Mutating a minibinder against a bacterial DUF4242 protein

The target is a bacterial DUF4242 domain-containing protein, and the sequence shown may be just one domain of it. Its binding site combines helical surfaces with a loop, and the binder is a 93-residue miniprotein.

Target sequence: MGKYMIETPHAAVDCRLIINQLHSQGYLYNFEWGCADGVHCGWAIVEAESEEQARMIVPSIVRKDARVVRLLKFDVDEAGEIHPF

Starting binder: MTESEREWFEKRFERAKGDSLKSVMAIYELLVDEFDSEEEVKEFVEFAWEQLKKLDKKTSKLTLEFLKEQLKDHPNPLVRAFPERLEKYIEEQ

Structure prediction before any mutation:
């Protein structure tokens, strides 16, 4: 399992279908949207078995335009050393 | 269709069981997927058909209404033919 950031740029005409597909999957509320500023893009952080599985969450019509990035967190220990987790 | 894709869709259809709109959206997703070849188009179309045959009559009719509109301008003729095939199937029920 990994944690992934999904970025889904799309045309304004596709917004309704994208939202409906995500809702149908149960992922709609994982996504935040740029529509208030006129940016037609959604962003989500999801857990998935792989980048490929995370990309499958993106509706087919815009999947190739999506950016999917594996995420890490970092911590700093008492010695000041930086550790991914 | 890869084994990973098949497993993903099988889980999606299981989650959609008993929900007409979720089933319609899952069928549509298969038909508009990105394909590398006509062989892959045929595989996805036939997989979508096998899933559709498991749907009740109400859901099949909702699927037809949705696909007629959404696929009318689709560039692939095998995909565009799916609503026509579905219409005949419903008429024979």
């Amino acid at each position: 399992m990994g944690k992934y950031m999904i970025e889904t740029p799309h045309a304004a005409v596709d917004c309704r279908l994208i939202i409906n597909q995500l809702h149908s999957q149960g992922y709609l509320y994982n996504f935040e949207w740029g529509c208030a500023d006129g940016v037609h893009c959604g962003w989500a952080i999801v857990e998935a078995e792989s980048e490929e599985q995370a990309r499958m969450i993106v509706p087919s019509i815009v999947r190739k335009d999506a950016r999917v990035v594996r995420l890490l967190k970092f911590d700093v220990d008492e010695a000041g050393e930086i550790h991914p987790f | 269709m890869t084994e990973s894709e098949r497993e993903w869709f099988e889980k999606r259809f299981e989650r959609a069981k008993g929900d007409s709109l979720k089933s319609v959206m899952a069928i549509y997703e298969l038909l508009v997927d990105e394909f590398d070849s006509e062989e892959e188009v045929k595989e996805f179309v036939e997989f979508a058909w096998e899933q559709l045959k498991k749907l009740d009559k109400k859901t099949s009719k909702l699927t037809l209404e949705f696909l007629k509109e959404q696929l009318k301008d689709h560039p692939n003729p095998l995909v565009r033919a799916f609503p026509e095939r579905l219409e005949k199937y419903i008429e024979e029920q």

In the starting design, the binder's first helix lies against target Q21, Q25, Q53 and M56. Its second helix meets target L17, N20, Q21 and S24 and, with the binder loop that follows, reaches target P59, S60, I61, R63 and K64. All structures here are models, and the binding effects estimated from them have not been tested in the laboratory. Each mutant is made from and compared with the current lead, initially the starting binder.

1. Q: What does E29T, in the binder's second helix, do? A: Predicted affinity falls sharply, and the starting design stays. Binder E29 hydrogen-bonds to target S60, forms a salt bridge with target R63 and rests against target Q21 and P59. The threonine mutant cannot be placed reliably on the target, plausibly because a short, neutral side chain cannot replace the carboxylate.

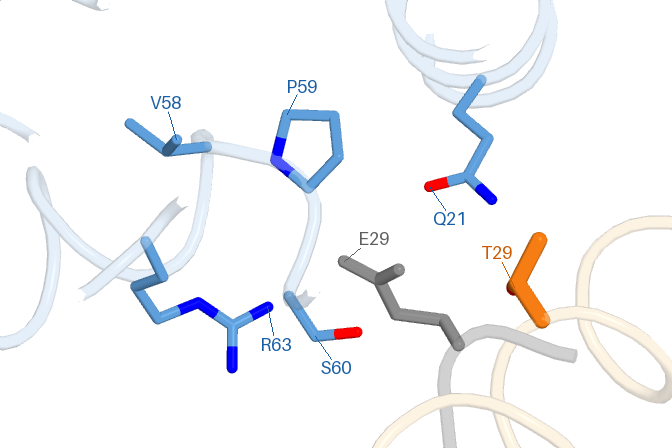
E29T beside target Q21, P59, S60 and R63, with the old side chain gray, the new one orange and target residues blue. Here and below, any dashes link polar atoms that lie close in one sampled model; only those that persist from model to model count as bonds in the text.

2. Q: How does E34W, in the loop after that helix, fare? A: It is expected to hurt badly and is dropped. Binder E34 lies against target K64, whereas the mutant has no dependable binding arrangement. The large indole ring may be hard to accommodate here.

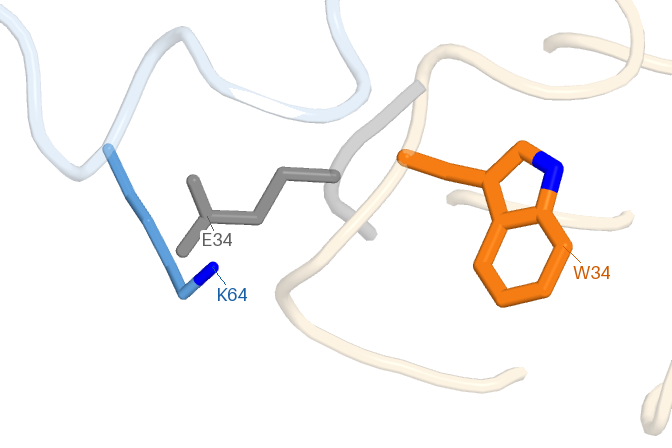
E34W beside target K64.

3. Q: What happens with E29D, which shortens the side chain by one carbon? A: Predicted affinity rises greatly, making this mutant the current lead. Aspartate gives up contact with target P59 but preserves the hydrogen bonds to target S60 and the salt bridge with target R63. New hydrogen bonds link binder R12 to target S24 and, through backbone atoms, binder D33 to target S60 and binder E34 to target K64. The shorter acid probably lets the surrounding interface settle more snugly.

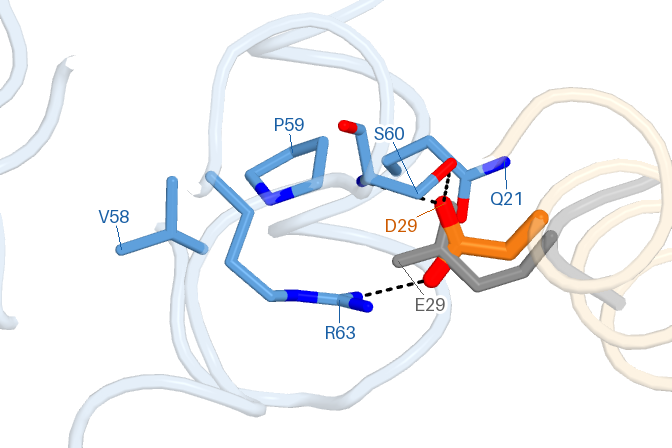
E29D beside target Q21, P59, S60 and R63.

4. Q: What is the effect of W8T, in the first helix? A: A steep fall in predicted affinity follows, so tryptophan stays. Binder W8 covers target Q25, Q53 and M56, and with threonine the model finds no convincing complex. A small, branched side chain likely cannot supply the flat packing surface of a ring.

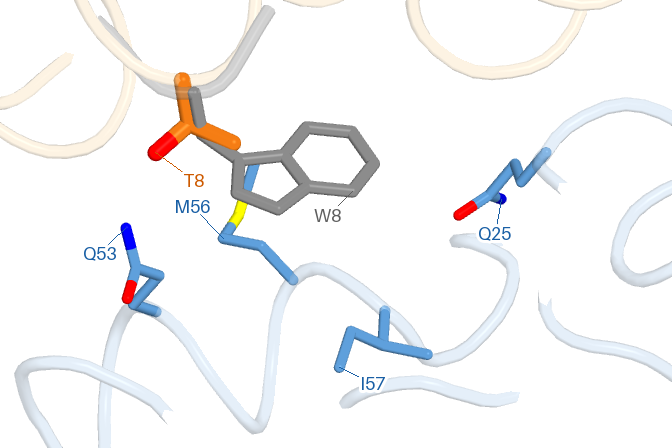
W8T beside target Q25, Q53, M56 and I57.

5. Q: What does F9Y, one position further along, do? A: It is expected to help and joins E29D in the current lead. The ring still sits against target M56, and tyrosine adds a hydrogen bond to target R63. The gain probably comes from placing a hydroxyl near a polar partner while preserving the hydrophobic contact.

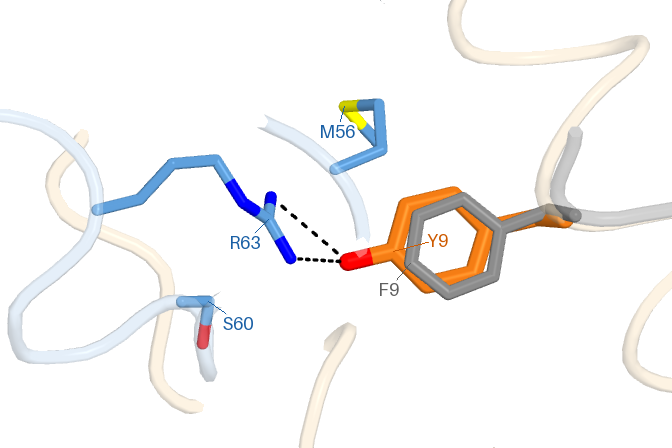
F9Y beside target M56, S60 and R63.

6. Q: How does S4Y, near the start of the first helix, compare? A: Predicted affinity falls, and serine is retained. Binder S4 only grazes target E52, while tyrosine lies against target E52 and Q53 and hydrogen-bonds to the latter's backbone. However, binder D29 loses its packing against target S60, and binder E34 its backbone hydrogen bond to target K64. The larger residue may shift the binder at the expense of more valuable contacts.

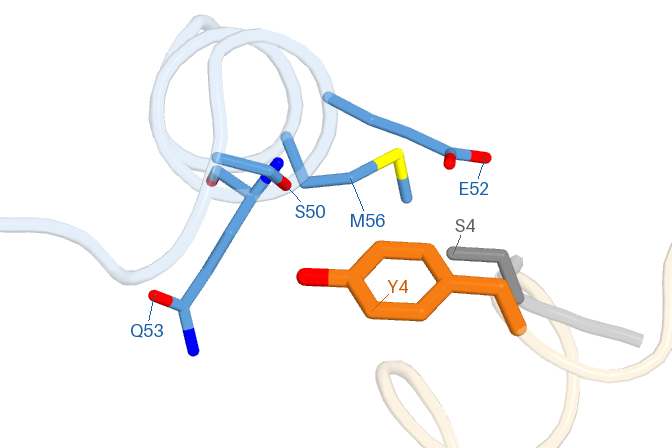
S4Y beside target S50, E52, Q53 and M56.

7. Q: What follows from D29V, in the second helix? A: This mutation is expected to hurt severely and is not kept. Binder D29 engages target S60 and R63, but valine's side chain can form neither hydrogen bonds nor a salt bridge. That loss may explain why the mutant's position on the target becomes uncertain.

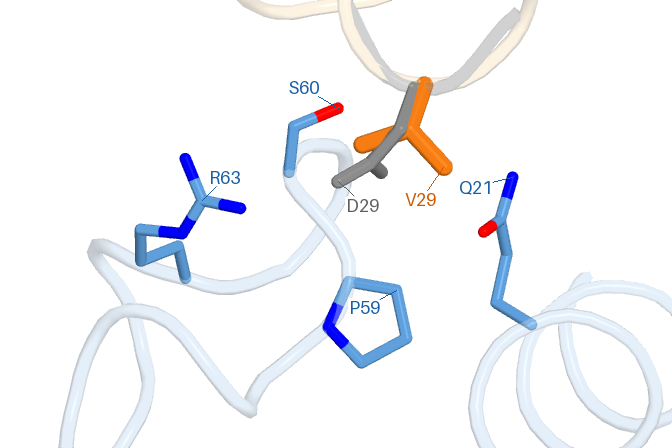
D29V, overlaid on the earlier design's pose, beside target Q21, P59, S60 and R63.

8. Q: And Y28K, at the neighboring position? A: Predicted affinity drops a long way, leaving the current lead unchanged. Binder Y28 leans on target L17, and no trustworthy complex emerges with lysine. A flexible, charged side chain is presumably a poor substitute for an aromatic ring against leucine.

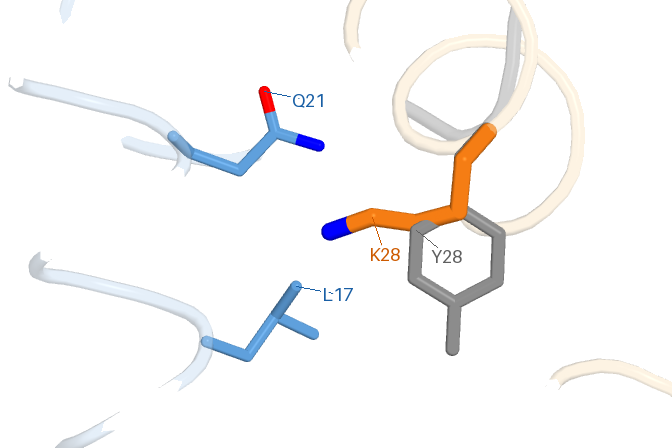
Y28K, overlaid on the earlier design's pose, beside target L17 and Q21.

9. Q: What does Y9W, a larger aromatic in the first helix, do? A: It is expected to hurt greatly, so tyrosine remains. Binder Y9 both touches target M56 and hydrogen-bonds to target R63, while the mutant has no well-defined placement. Since phenylalanine is accommodated without that hydrogen bond, tryptophan's size or shape is the likelier problem.

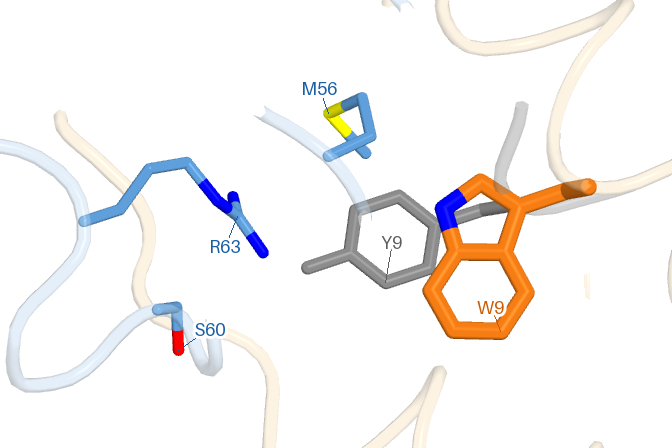
Y9W beside target M56, S60 and R63.

10. Q: What happens when D33G removes a side chain from the binder's loop? A: Predicted affinity rises, and the current lead becomes F9Y/E29D/D33G. Glycine keeps the backbone hydrogen bond to target S60 but loses the packing there and the salt bridge with target R63. Binder E34 also comes close to the like-charged target D65. These contacts do not explain the gain, though glycine's backbone freedom might ease strain in the loop.

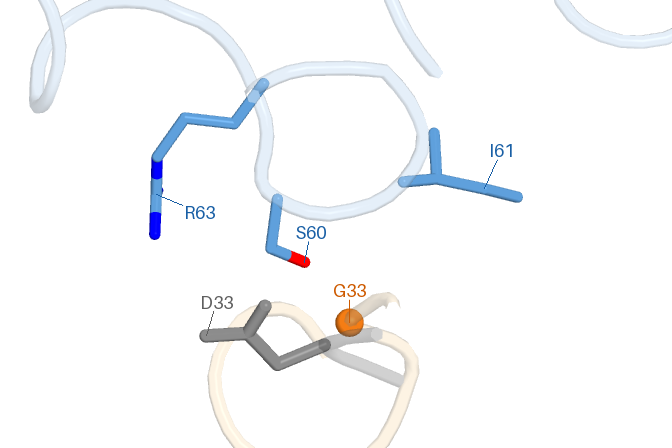
D33G beside target S60, I61 and R63.

11. Q: How does D29L, in the second helix, fare? A: The fall in predicted affinity is large, and aspartate stays. Leucine branches as aspartate does, but has no polar group to offer target S60 or R63, and the modeled complex is unreliable. Similar shape alone appears insufficient.

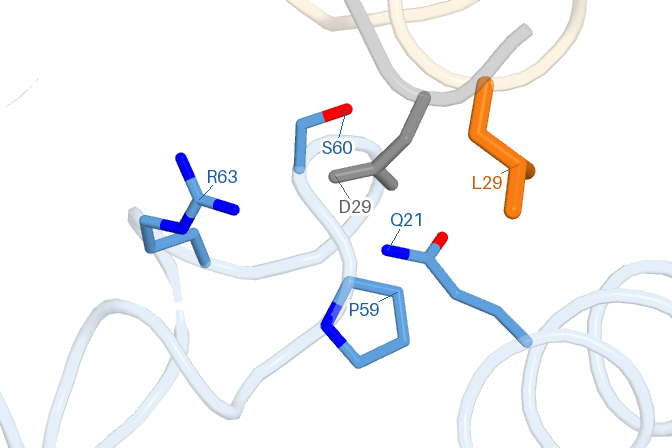
D29L beside target Q21, P59, S60 and R63.

12. Q: What about D29T, which puts a hydroxyl there? A: It is expected to hurt heavily and is set aside. Binder D29's network with target S60 and R63 gives way to a complex the model cannot resolve with confidence. Threonine can hydrogen-bond, so the result suggests that the charged carboxylate matters more than polarity in general.

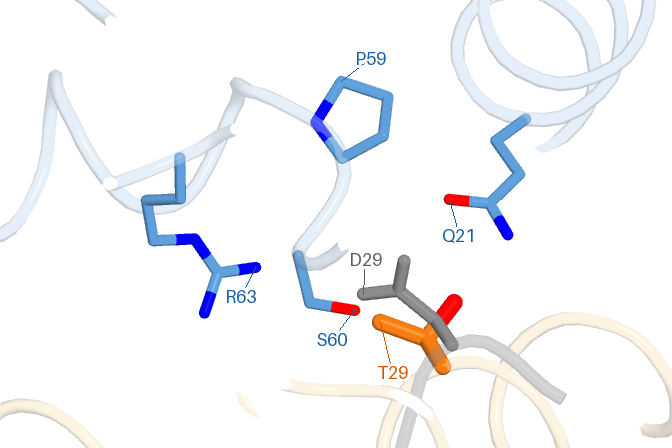
D29T beside target Q21, P59, S60 and R63.

13. Q: What is the effect of V32G, in the binder's loop? A: Predicted affinity holds about level, and the current lead keeps valine. Both residues merely brush target S60 and I61. Binder Y28 gains contact with target I61 and binder E34 is no longer near target D65, but binder D29 loses packing against target S60. These shifts may offset one another, and the valine side chain seems to contribute little.

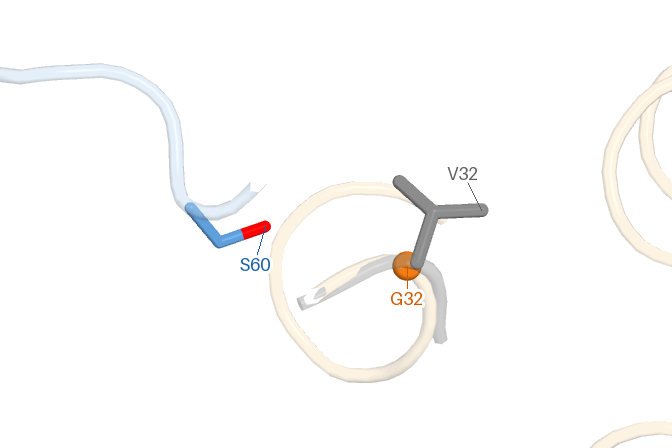
V32G beside target S60.

14. Q: What does R12Q, in the first helix, do? A: It is expected to hurt, so arginine is kept. Binder R12 hydrogen-bonds to target Q21 and S24 and lies along target Q25. Glutamine loses both bonds and only skims target Q25, probably because it lacks arginine's reach.

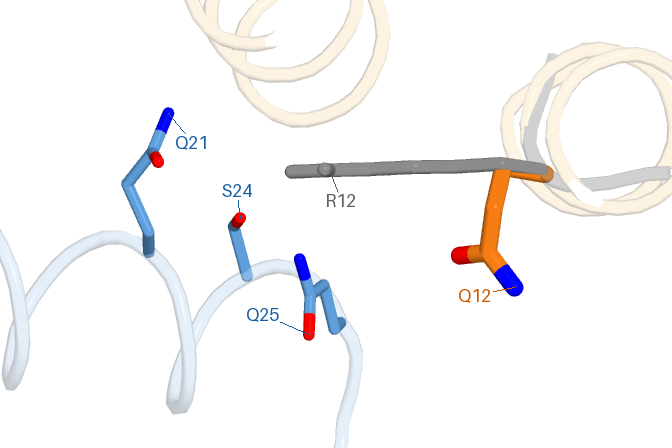
R12Q beside target Q21, S24 and Q25.

15. Q: How does E34D, a shorter acid in the loop, compare? A: Little change in affinity is predicted, and glutamate stays. Aspartate maintains contact with target K64, adds a backbone hydrogen bond to it and avoids the close approach to target D65. The contacts look more favorable and so do not account for the flat result.

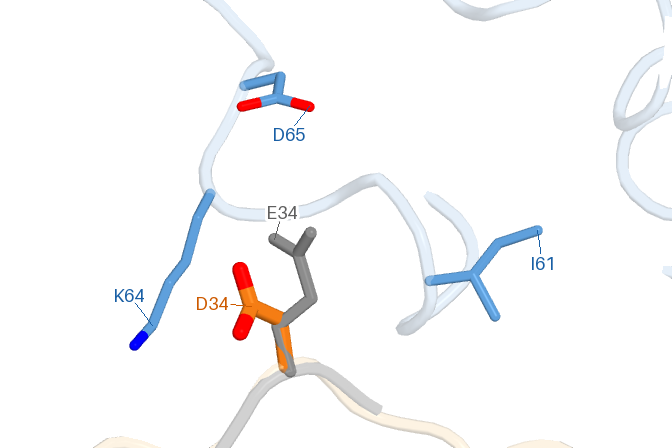
E34D beside target I61, K64 and D65.

16. Q: And E34I, a hydrophobic residue at the same position? A: It is expected neither to help nor to hurt appreciably, and is not adopted. Like glutamate, isoleucine rests against target K64, but it brings no negative charge near target D65. An acid is apparently dispensable here.

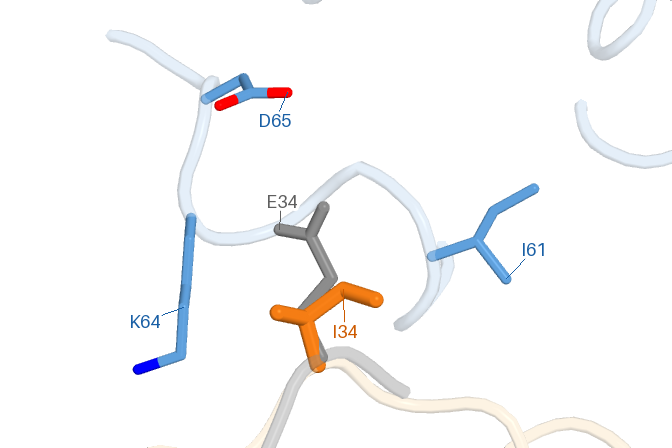
E34I beside target I61, K64 and D65.

17. Q: What happens with W8H, in the first helix? A: Predicted affinity is essentially unchanged, and the current lead stands. Binder W8 now packs against target M56, and histidine preserves that contact while adding a hydrogen bond to the same residue's backbone. Set beside W8T, this suggests that a smaller side chain can serve if it offers a flat ring, perhaps aided by the polar bond.

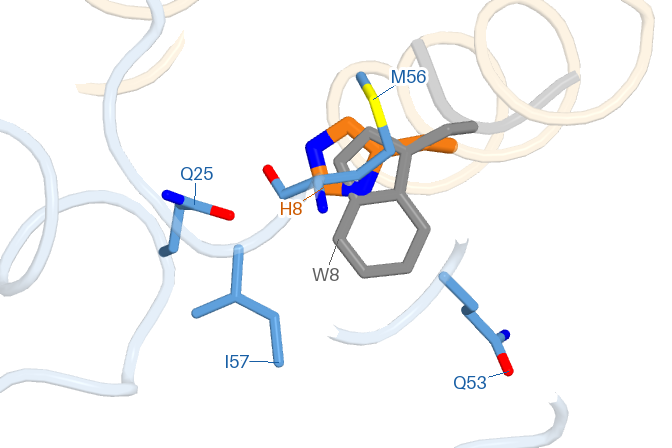
W8H beside target Q25, Q53, M56 and I57.

The best design overall is F9Y/E29D/D33G, with predicted affinity far above that of the start and a confidently modeled interface.

Final binder: MTESEREWYEKRFERAKGDSLKSVMAIYDLLVGEFDSEEEVKEFVEFAWEQLKKLDKKTSKLTLEFLKEQLKDHPNPLVRAFPERLEKYIEEQ

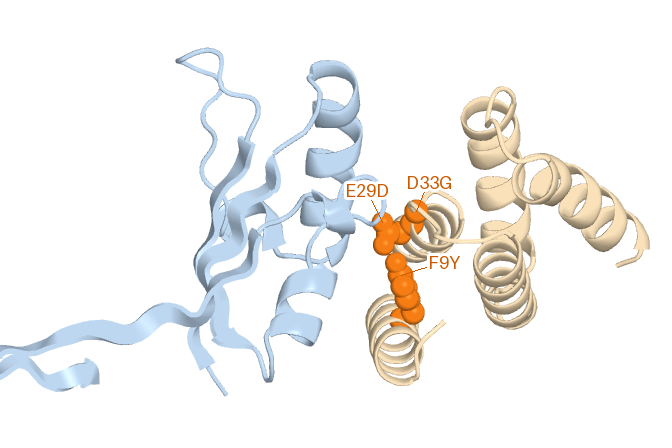
The final complex, with the target pale blue, the binder pale orange and side chains that differ from the start as orange spheres.

Against this target, the predictions favor a carboxylate at binder position 29, preferably aspartate, to engage target S60 and R63. They favor rings at binder positions 8 and 9 against target M56: tryptophan or histidine at 8, and at 9 tyrosine, which also reaches target R63. Binder Y28 suits target L17, and binder R12 supplies a long hydrogen-bond donor for target Q21 and S24. In the binder's loop, glycine is preferred to aspartate at 33, while 32 accepts valine or glycine and 34 accepts either acid or isoleucine.

The binder choices predicted to weaken binding are threonine, valine or leucine at 29, threonine at 8, lysine at 28, glutamine at 12, and added bulk in the form of tyrosine at 4 or tryptophan at 9 or 34.